The target is the polymerase nucleotidyl transferase domain-containing protein from bacteria, possibly just one domain of it. The binding site spans helices, strands and loops, with a cluster of aspartates, an arginine-rich stretch and exposed hydrophobic side chains.

Target sequence: MPAIESIVAALHPQKIILFGSYACGNPTPDSDVDLLIIMETTDPPTERFMKVARLLRPRLFPVDIVVYTPQEIEEALKHNNAFIREICTRGITLYERS

The binder is an antibody Fv, numbered sequentially along each chain rather than by an antibody convention.

Starting design: VH: QVQLKESGPGLVAPSQSLSITCTVSGFSRSIRLINWVRQPPGKGLEWLGMILRTGNTSYNSALKSRLSISKDNSKSQVFLKMNSLHTDDTARYYCARQNSLGFNYWGQGTTLTVSS VL: DIQMTQSPASLSASVGETVTITCRASGNIEDDLAWYQQKQGKSPQLLVYYADNLEDGVPSRFSGSGSGTQYSLKINSLQPEDFGSYYCQHTYSLPLTFGGGTKLEIK

Predicted structure:
């Protein structure tokens, strides 16, 4: 939760979704915490990853970070992207802008 | 658990192209945070590039015009391609997985020799 | 791009000694620094992440320290199995640059 507050304060996302094994309730000791962050940005995807990674210091657990814009999410759902659909239907929303 | 193994051609002539495959096991469905690193004989480590879960890539700026990284999740494979080989590209090539802070899993590496 | 300057390039020491390897970044990397050990003929292995956190299984005689642009790896009570090469790497920004390495030889 403190990590989520840092991301929200610095990046002002529309939504943060937990997915993967932690969202399904079956994590192992080797599992990453998988986060989807939905935010407006003009950055390339690799820079988006680096920016969020810098906000998660010190990192006390392994994470995997995926950052999409709202438009990119809309396009992925429009084209039935299985990865994005699974996150949006089975993921746990940790933060959503009101 | 997590294992990575590189395979490549071993010996290639100058001006030709290289393709090295990293086979990843012990991960879930999607390949993520795979980096390529090379090491010329007797020299240090040089980061070549990375591929994210999304398929997006970033490259070493000095080499980016010659490099391409891609993946096939269904085969659990990541590919490094390099064009216009020089003898200076002779090195051991590694794939490594990052856990957000460091490269915690490395393959054994595969040697490429570029020689006429 | 951030460059990493590692020193010394080579180092000889006896078993039981304490050695320190240093790494300087050309810009502030905010503790996003890793250390790797590479034994002769082997792949690198992660020793330290986030400047001062030991990877699981790394002996406590290894320690990382530093901040900003200056970082160090210290090996207390050097053992025969510590022979090899050591590399720092920043993970602050792309590209993820390595230092030039330090070859540690046991007298």
């Amino acid at each position: 939760m403190p990590a989520i507050e840092s991301i929200v304060a610095a990046l002002h996302p529309q939504k943060i979704i937990l997915f993967g094994s932690y969202a399904c309730g079956n994590p192992t000791p080797d599992s990453d915490v998988d986060l989807l962050i939905i935010m407006e940005t003009t950055d390339p995807p690799t820079e988006r990853f680096m920016k969020v990674a810098r906000l998660l210091r010190p990192r006390l657990f392994p994470v995997d970070i995926v950052v999409y814009t709202p438009q990119e999410i809309e396009e992925a759902l429009k084209h039935n992207n299985a990865f994005i659909r699974e996150i949006c239907t089975r993921g746990i929303t940790l933060y959503e802008r009101s | 658990q997590v294992q990575l193994k590189e395979s490549g051609p071993g010996l290639v002539a100058p001006s030709q192209s290289l393709s090295i495959t990293c086979t990843v096991s012990g991960f879930s469905r999607s390949i993520r945070l795979i980096n390529w690193v090379r090491q010329p004989p007797g020299k240090g480590l040089e980061w070549l590039g990375m591929i994210l879960r999304t398929g997006n890539t970033s490259y070493n700026s000095a080499l980016k015009s010659r490099l391409s990284i891609s993946k096939d999740n269904s085969k659990s494979q990541v590919f490094l391609k390099m064009n216009s080989l020089h003898t200076d590209d002779t090195a051991r090539y590694y794939c490594a997985r990052q856990n957000s802070l460091g490269f915690n899993y490395w393959g054994q590496g595969t040697t490429l020799t570029v020689s006429s | 791009d951030i460059q990493m300057t590692q020193s010394p390039a080579s180092l000889s020491a006896s078993v039981g000694e304490t050695v320190t390897i240093t790494c300087r970044a050309s810009g502030n990397i905010e503790d996003d620094l890793a250390w790797y050990q590479q034994k002769q003929g082997k792949s690198p292995q992660l020793l330290v992440y986030y400047a001062d956190n030991l990877e699981d299984g790394v002996p406590s005689r290894f320690s990382g320290s530093g901040s900003g642009t200056q970082y160090s790896l210290k090996i207390n009570s050097l053992q025969p199995e510590d022979f090899g090469s050591y590399y720092c790497q920043h993970t602050y920004s792309l590209p993820l640059t390595f230092g030039g390495g330090t070859k540690l030889e046991i007298k």

All structures and binding effects described here are computed predictions, not laboratory measurements.

## Heavy-chain 52 and light-chain 50

What happens with heavy-chain Leu52→Ile and light-chain Tyr50→Gln? The leucine rests against target Pro45, Thr46 and Phe49, and the tyrosine against Arg57 and Pro58.

Predicted binding is about the same, so the starting design stays. Ile52 loses Phe49, while Gln50 lies along Arg57 and Arg59. Both spots may tolerate some reshaping.

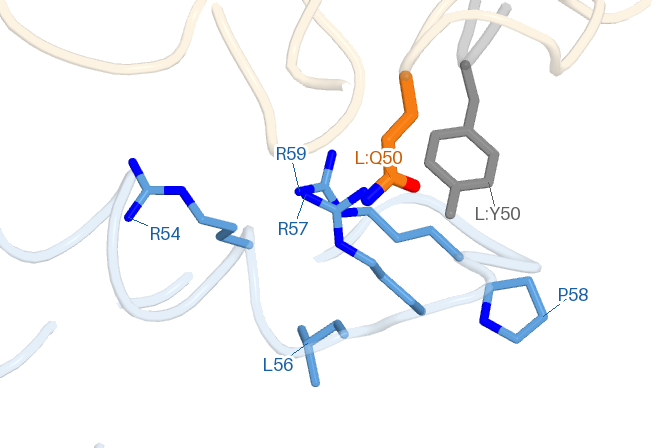
Light-chain Tyr50→Gln near target Arg57, Pro58 and Arg59, with the old side chain gray, the new one orange and the target blue. The close-ups each come from a single predicted structure, whose polar contacts are dashed; some don't hold up in repeat predictions, and the text doesn't count them.

## Heavy-chain 97 and light-chain 94

How do heavy-chain Arg97→Asn and light-chain Leu94→Met fare? The arginine forms a salt bridge with target Asp32, and the leucine contacts Thr46 and Met50.

The calculation disfavors this candidate. The shorter, neutral Asn97 makes no lasting target contact, and Met94 keeps only Met50. The lost charge pair is a plausible cause, though either mutation could be responsible.

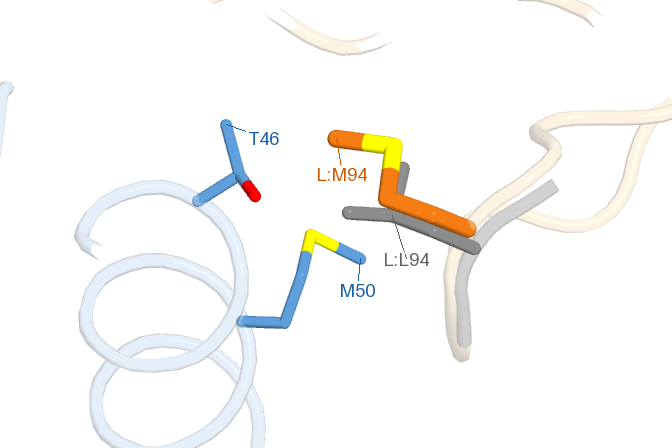
Light-chain Leu94→Met beside target Thr46 and Met50.

## Heavy-chain 30 and 32

What about heavy-chain Ser30→Thr with Arg32→Lys? The serine has no consistent target contact, while the arginine pairs with target Asp32 and Asp64.

This candidate is predicted to bind better and becomes the best design so far. Thr30 reaches Phe83, and Lys32 pairs with Asp32 and Asp34 while lying against Asp64. Heavy-chain Asn99 also gains a hydrogen bond to Asp32. Threonine's extra methyl and lysine's compact charge may both help, but their shares cannot be separated here.

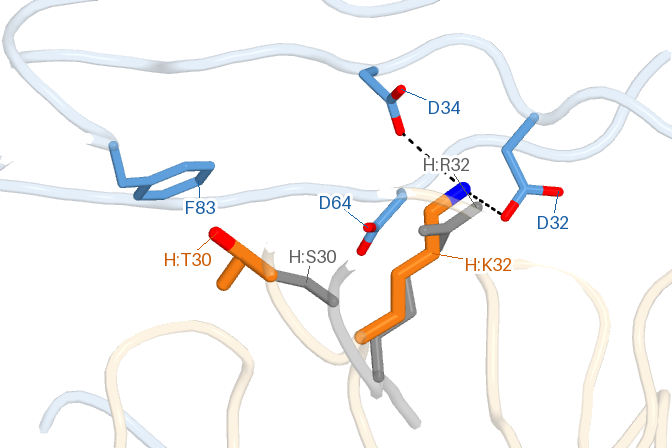
Heavy-chain Ser30→Thr and Arg32→Lys with target Asp32, Asp34, Asp64 and Phe83.

## Heavy-chain 56 and 105

What follows from heavy-chain Asn56→Gly and Tyr105→Trp? The asparagine sits against target Pro45, and the tyrosine only grazes Asp30.

The calculation favors the pair, and both carry forward. Gly56 just skims Pro45 and Thr46, and Trp105 has no stable target contact, so their own contacts do not explain the gain. Glycine may let its loop settle differently, since heavy-chain Leu52 regains a contact with Phe49 that the previous step lost.

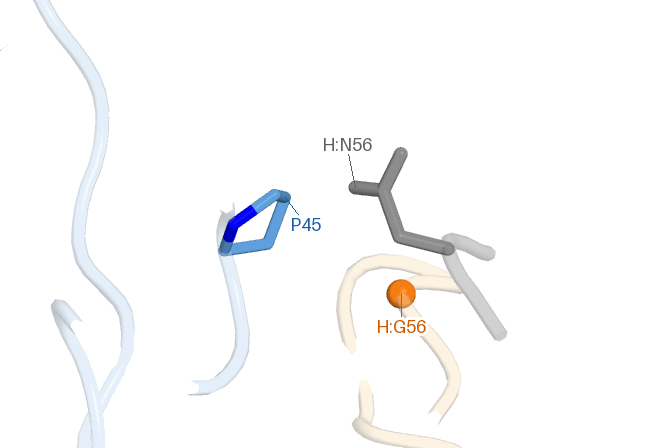
Heavy-chain Asn56→Gly beside target Pro45.

## Light-chain 50

What does light-chain Tyr50→Phe do on its own? The tyrosine now lies against target Pro58 and Arg59.

The prediction is essentially unchanged, and tyrosine stays. Phe50 contacts Arg57 and Arg59, which suggests the hydroxyl is dispensable.

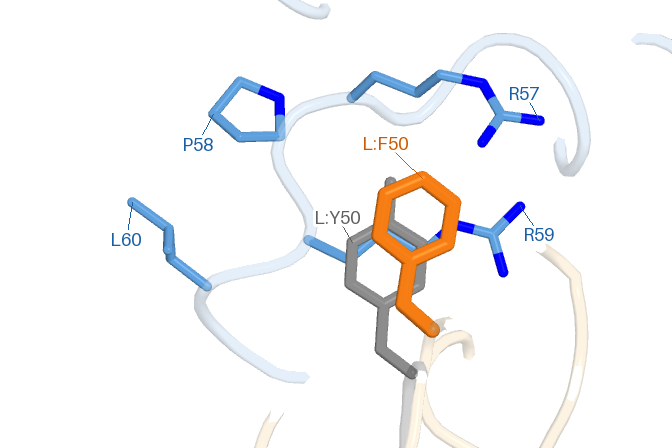
Light-chain Tyr50→Phe with target Arg57, Pro58, Arg59 and Leu60.

## Heavy-chain 52 and light-chain 53

How does heavy-chain Leu52→Met combine with light-chain Asn53→Asp? The leucine covers target Pro45, Thr46 and Phe49, while the asparagine brushes Leu60.

This candidate is predicted to bind far worse. Met52 loses Pro45, and Asp53 comes near Arg59 without forming a salt bridge. Heavy-chain Ser100 also loses its hydrogen bond to the Phe61 backbone. These modest shifts do not account for so large a drop, and neither mutation can be singled out.

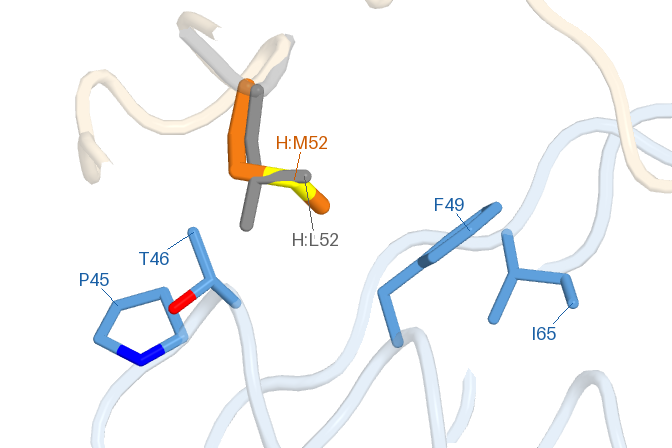
Heavy-chain Leu52→Met with target Pro45, Thr46, Phe49 and Ile65.

## Heavy-chain 32

What is the effect of heavy-chain Lys32→Asn? The lysine forms salt bridges with target Asp32 and Asp34 and touches Asp64.

The calculation strongly disfavors it. Asn32 hydrogen-bonds to Asp64, but the salt bridges vanish, and heavy-chain Ser100 loses its hold on Phe61 and Val63. A short, neutral amide probably cannot offset the clustered negative charges as lysine does.

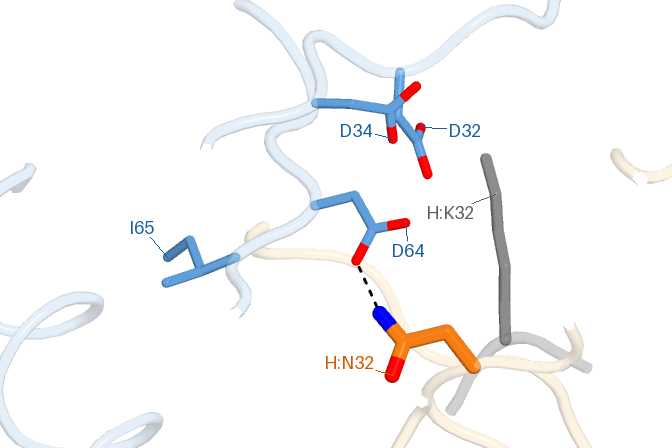
Heavy-chain Lys32→Asn with target Asp32, Asp34, Asp64 and Ile65.

## Heavy-chain 99

Where does heavy-chain Asn99→Lys lead? The asparagine rests against target Pro62.

The candidate is predicted to bind worse. Lys99 still touches Pro62 but finds no salt bridge, and neighboring Ser100 loses its hydrogen bonds to the backbone of target Phe61 and Val63. The longer side chain may push this loop out of alignment.

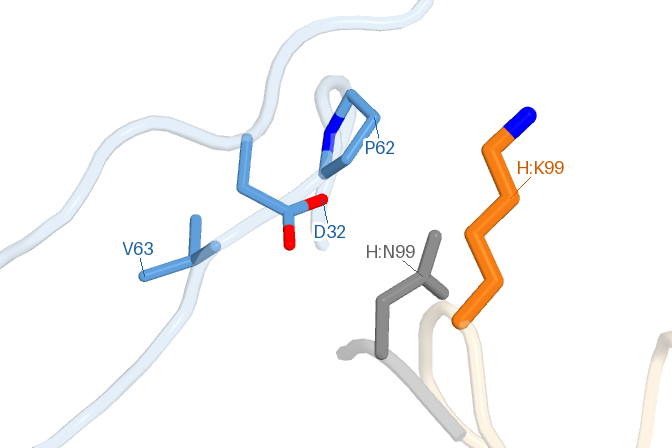
Heavy-chain Asn99→Lys with target Asp32, Pro62 and Val63.

## Light-chain 32 and 50

What comes of light-chain Asp32→Ile and Tyr50→Thr? The aspartate pairs with target Arg57 and Arg59, and the tyrosine contacts Pro58 and Arg59.

The calculation finds little difference, so neither is kept. Ile32 leans on Arg54 and Arg59, while Thr50 touches Arg59 and hydrogen-bonds to its backbone. These contacts may compensate for the lost salt bridges, since arginine offers a nonpolar stem as well as a charge.

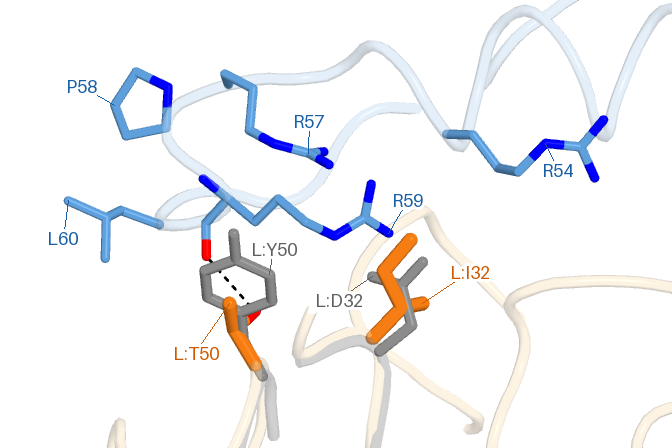
Light-chain Asp32→Ile and Tyr50→Thr with target Arg54 and the stretch from Arg57 to Leu60.

## Light-chain 92

How does light-chain Tyr92→Trp compare? The tyrosine lies against target Arg54 and hydrogen-bonds to it through its own backbone.

Predicted binding holds level, and tyrosine remains. Trp92 makes the same contacts, so the larger ring appears to fit without adding anything.

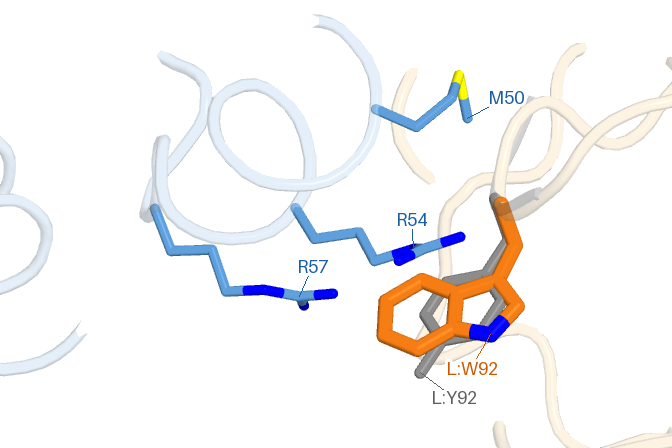
Light-chain Tyr92→Trp with target Met50, Arg54 and Arg57.

## Light-chain 30

What changes with light-chain Glu30→Ser? The glutamate holds target Arg57 through both a salt bridge and a backbone hydrogen bond.

The candidate is neither favored nor disfavored, and glutamate stays. Ser30 keeps the backbone bond alone. The salt bridge seems to add little, perhaps because water competes for these charges.

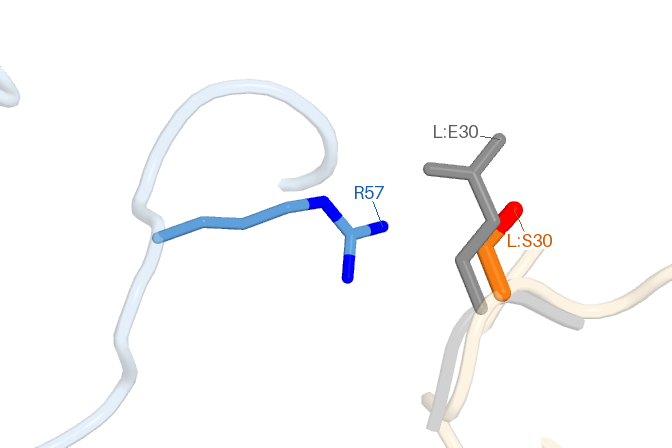
Light-chain Glu30→Ser beside target Arg57.

## Heavy-chain 52 and 57

What results from heavy-chain Leu52→Ala and Thr57→Asp? The leucine contacts target Pro45, Thr46 and Phe49, and the threonine lightly touches Thr46.

The computed outcome is much the same, and the pair is dropped. Ala52 loses Phe49, and Asp57 remains peripheral. Neighbors may make up the difference: heavy-chain Gln98 meets Phe49, while heavy-chain Met50 and Ser58 gain interactions with Thr46.

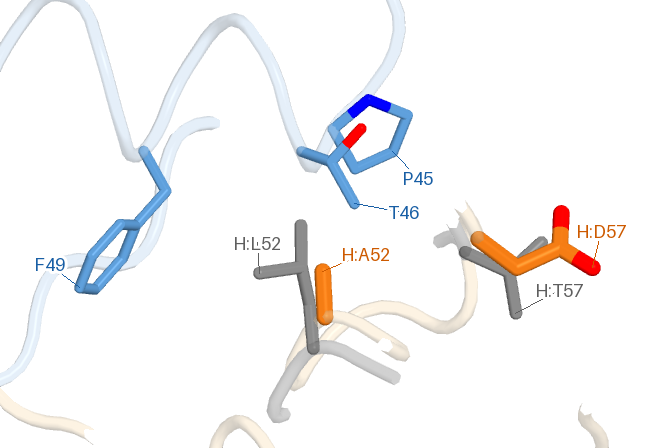
Heavy-chain Leu52→Ala and Thr57→Asp with target Pro45, Thr46 and Phe49.

## Heavy-chain 29

What does heavy-chain Arg29→Phe bring? The arginine paired with target Glu86 in the starting design but has no persistent contact in the best design so far.

The candidate is predicted to bind better, and Phe29 carries forward. Its ring settles against Ala82, Phe83 and Glu86. Covering this partly hydrophobic helix surface probably contributes more than a flexible arginine that fails to hold its partner.

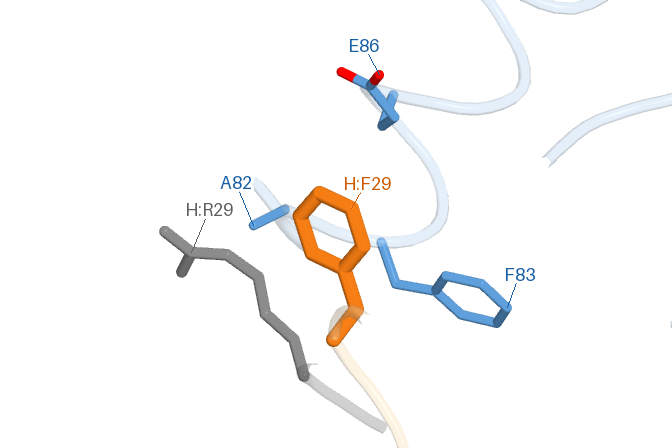
Heavy-chain Arg29→Phe with target Ala82, Phe83 and Glu86.

## Heavy-chain 29 and 32

What happens with heavy-chain Phe29→Arg and Lys32→Arg together? The phenylalanine covers target Ala82, Phe83 and Glu86, while the lysine pairs with Asp32 and Asp34.

This candidate is predicted to bind much worse. Arg29 finds no lasting partner, and heavy-chain Thr30 loses Phe83. Arg32 bridges Asp32, Asp34 and Asp64, though heavy-chain Asn99 loses its bond to Asp32. The uncovered helix likely explains part of the drop, and arginine may also fit position 32 less well despite its salt bridges.

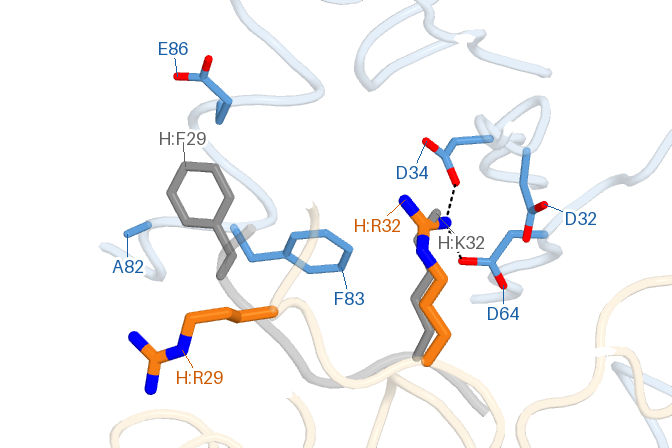
Heavy-chain Phe29→Arg and Lys32→Arg with target Asp32, Asp34, Asp64, Ala82, Phe83 and Glu86.

## Arginine at heavy-chain 101

How does heavy-chain Leu101→Arg fare? The leucine nestles against target Arg59, Phe61 and Pro62.

Predicted binding hardly moves, so leucine stays. Arg101 keeps Pro62 and hydrogen-bonds to the Leu60 backbone, apparently an even trade of nonpolar contact for polar.

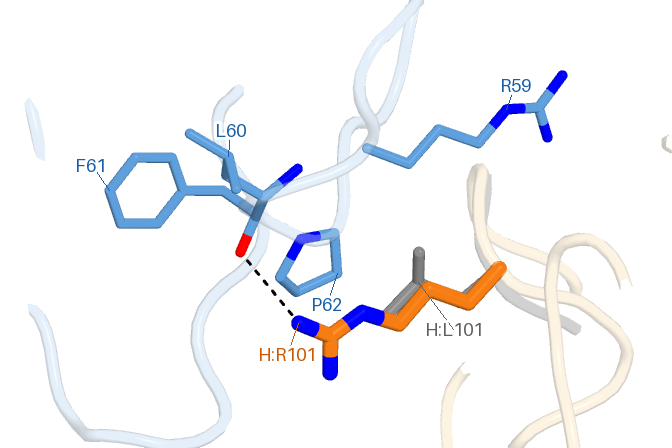
Heavy-chain Leu101→Arg with target Arg59, Leu60, Phe61 and Pro62.

## Phenylalanine at heavy-chain 101

And what of heavy-chain Leu101→Phe, at that same contact with target Arg59, Phe61 and Pro62?

The calculation rates it about equal, and leucine again stays. Phe101 touches the same residues, suggesting room for a ring but no reward for one.

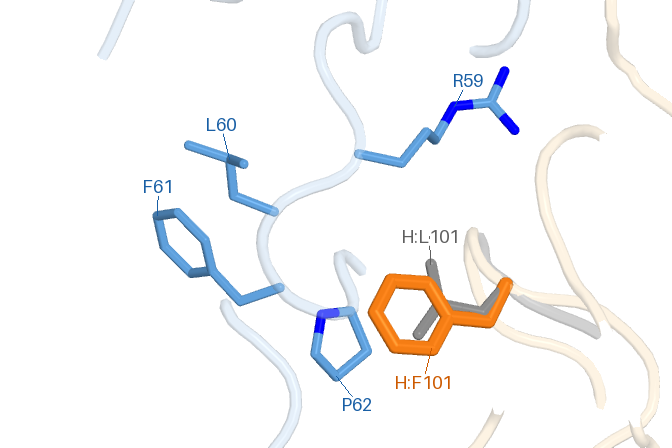
Heavy-chain Leu101→Phe with target Arg59, Leu60, Phe61 and Pro62.

## Proline at heavy-chain 101

What does heavy-chain Leu101→Pro do where leucine meets target Arg59, Phe61 and Pro62?

It is disfavored by the calculation. Pro101 retains only Arg59, and adjacent Ser100 loses its bond to Phe61 and its backbone-to-backbone bond with Val63. Unlike the longer side chains tried here, proline misses Pro62 and constrains the backbone, which probably distorts the loop.

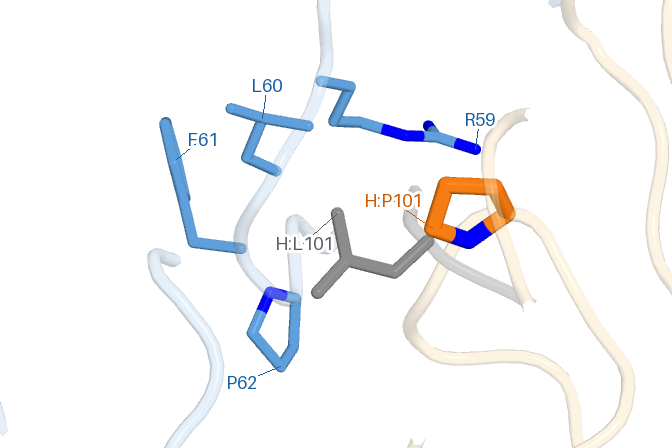
Heavy-chain Leu101→Pro with target Arg59, Leu60, Phe61 and Pro62.

## Heavy-chain 56

What is the effect of heavy-chain Gly56→Asn alone? The glycine makes only glancing contact with target Pro45 and Thr46.

The candidate is predicted to bind worse, so glycine stays. Asn56 touches Pro45, but heavy-chain Phe29 loses Ala82, Leu52 loses Phe49 and Leu101 loses Arg59. A side chain here may shift how the antibody sits. This supports a role for Gly56 in the earlier paired gain, while that of Trp105 remains unresolved.

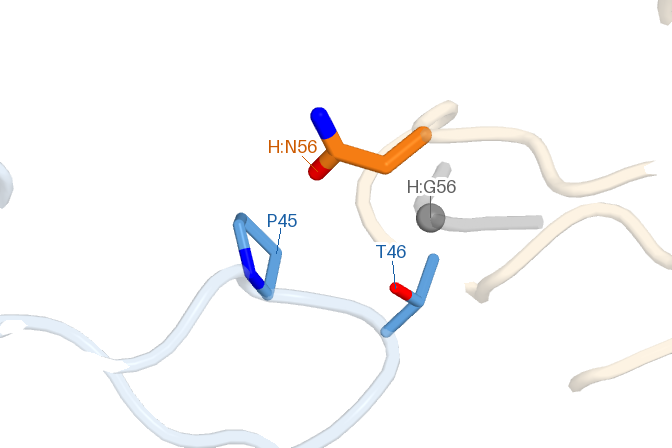
Heavy-chain Gly56→Asn with target Pro45 and Thr46.

## The overall best design

The best design carries heavy-chain Arg29→Phe, Ser30→Thr, Arg32→Lys, Asn56→Gly and Tyr105→Trp, with the light chain unchanged. It is predicted to bind far better than the starting design, and its interface is modelled with confidence.

Final design: VH: QVQLKESGPGLVAPSQSLSITCTVSGFSFTIKLINWVRQPPGKGLEWLGMILRTGGTSYNSALKSRLSISKDNSKSQVFLKMNSLHTDDTARYYCARQNSLGFNWWGQGTTLTVSS VL: DIQMTQSPASLSASVGETVTITCRASGNIEDDLAWYQQKQGKSPQLLVYYADNLEDGVPSRFSGSGSGTQYSLKINSLQPEDFGSYYCQHTYSLPLTFGGGTKLEIK

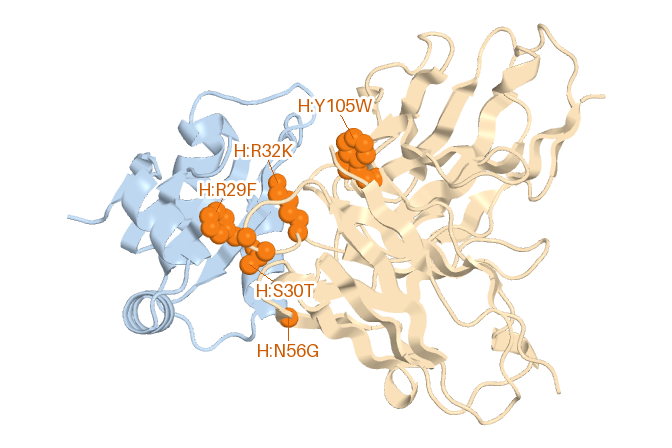
The final complex, with the target pale blue, the binder pale orange and side chains that differ from the start as orange spheres.

## What this target wants

The predictions favor positive charge facing target Asp32, Asp34 and Asp64, supplied by heavy-chain Lys32, Arg53 and Arg97. They also favor nonpolar cover around target Phe83, from an aromatic ring at heavy-chain 29 with Thr30 alongside, and glycine at heavy-chain 56 near target Pro45. Heavy-chain Leu33 and Leu52 and light-chain Leu94 cover target Thr46, Phe49 and Met50, though position 52 shows some latitude.

The backbone pairing between heavy-chain Ser100 and target Val63 appears worth preserving, as each candidate that loses it is predicted to bind worse. Next door, position 101 accepts leucine, phenylalanine or arginine, all of which reach target Pro62. Light-chain positions 30, 32, 50 and 92, facing the target's arginines, tolerate the changes tried without a computed gain.

The predictions argue against asparagine at heavy-chain 32 or 56, arginine at 29, lysine at 99 and proline at 101. They also disfavor heavy-chain Met52 combined with light-chain Asp53, and heavy-chain Asn97 combined with light-chain Met94.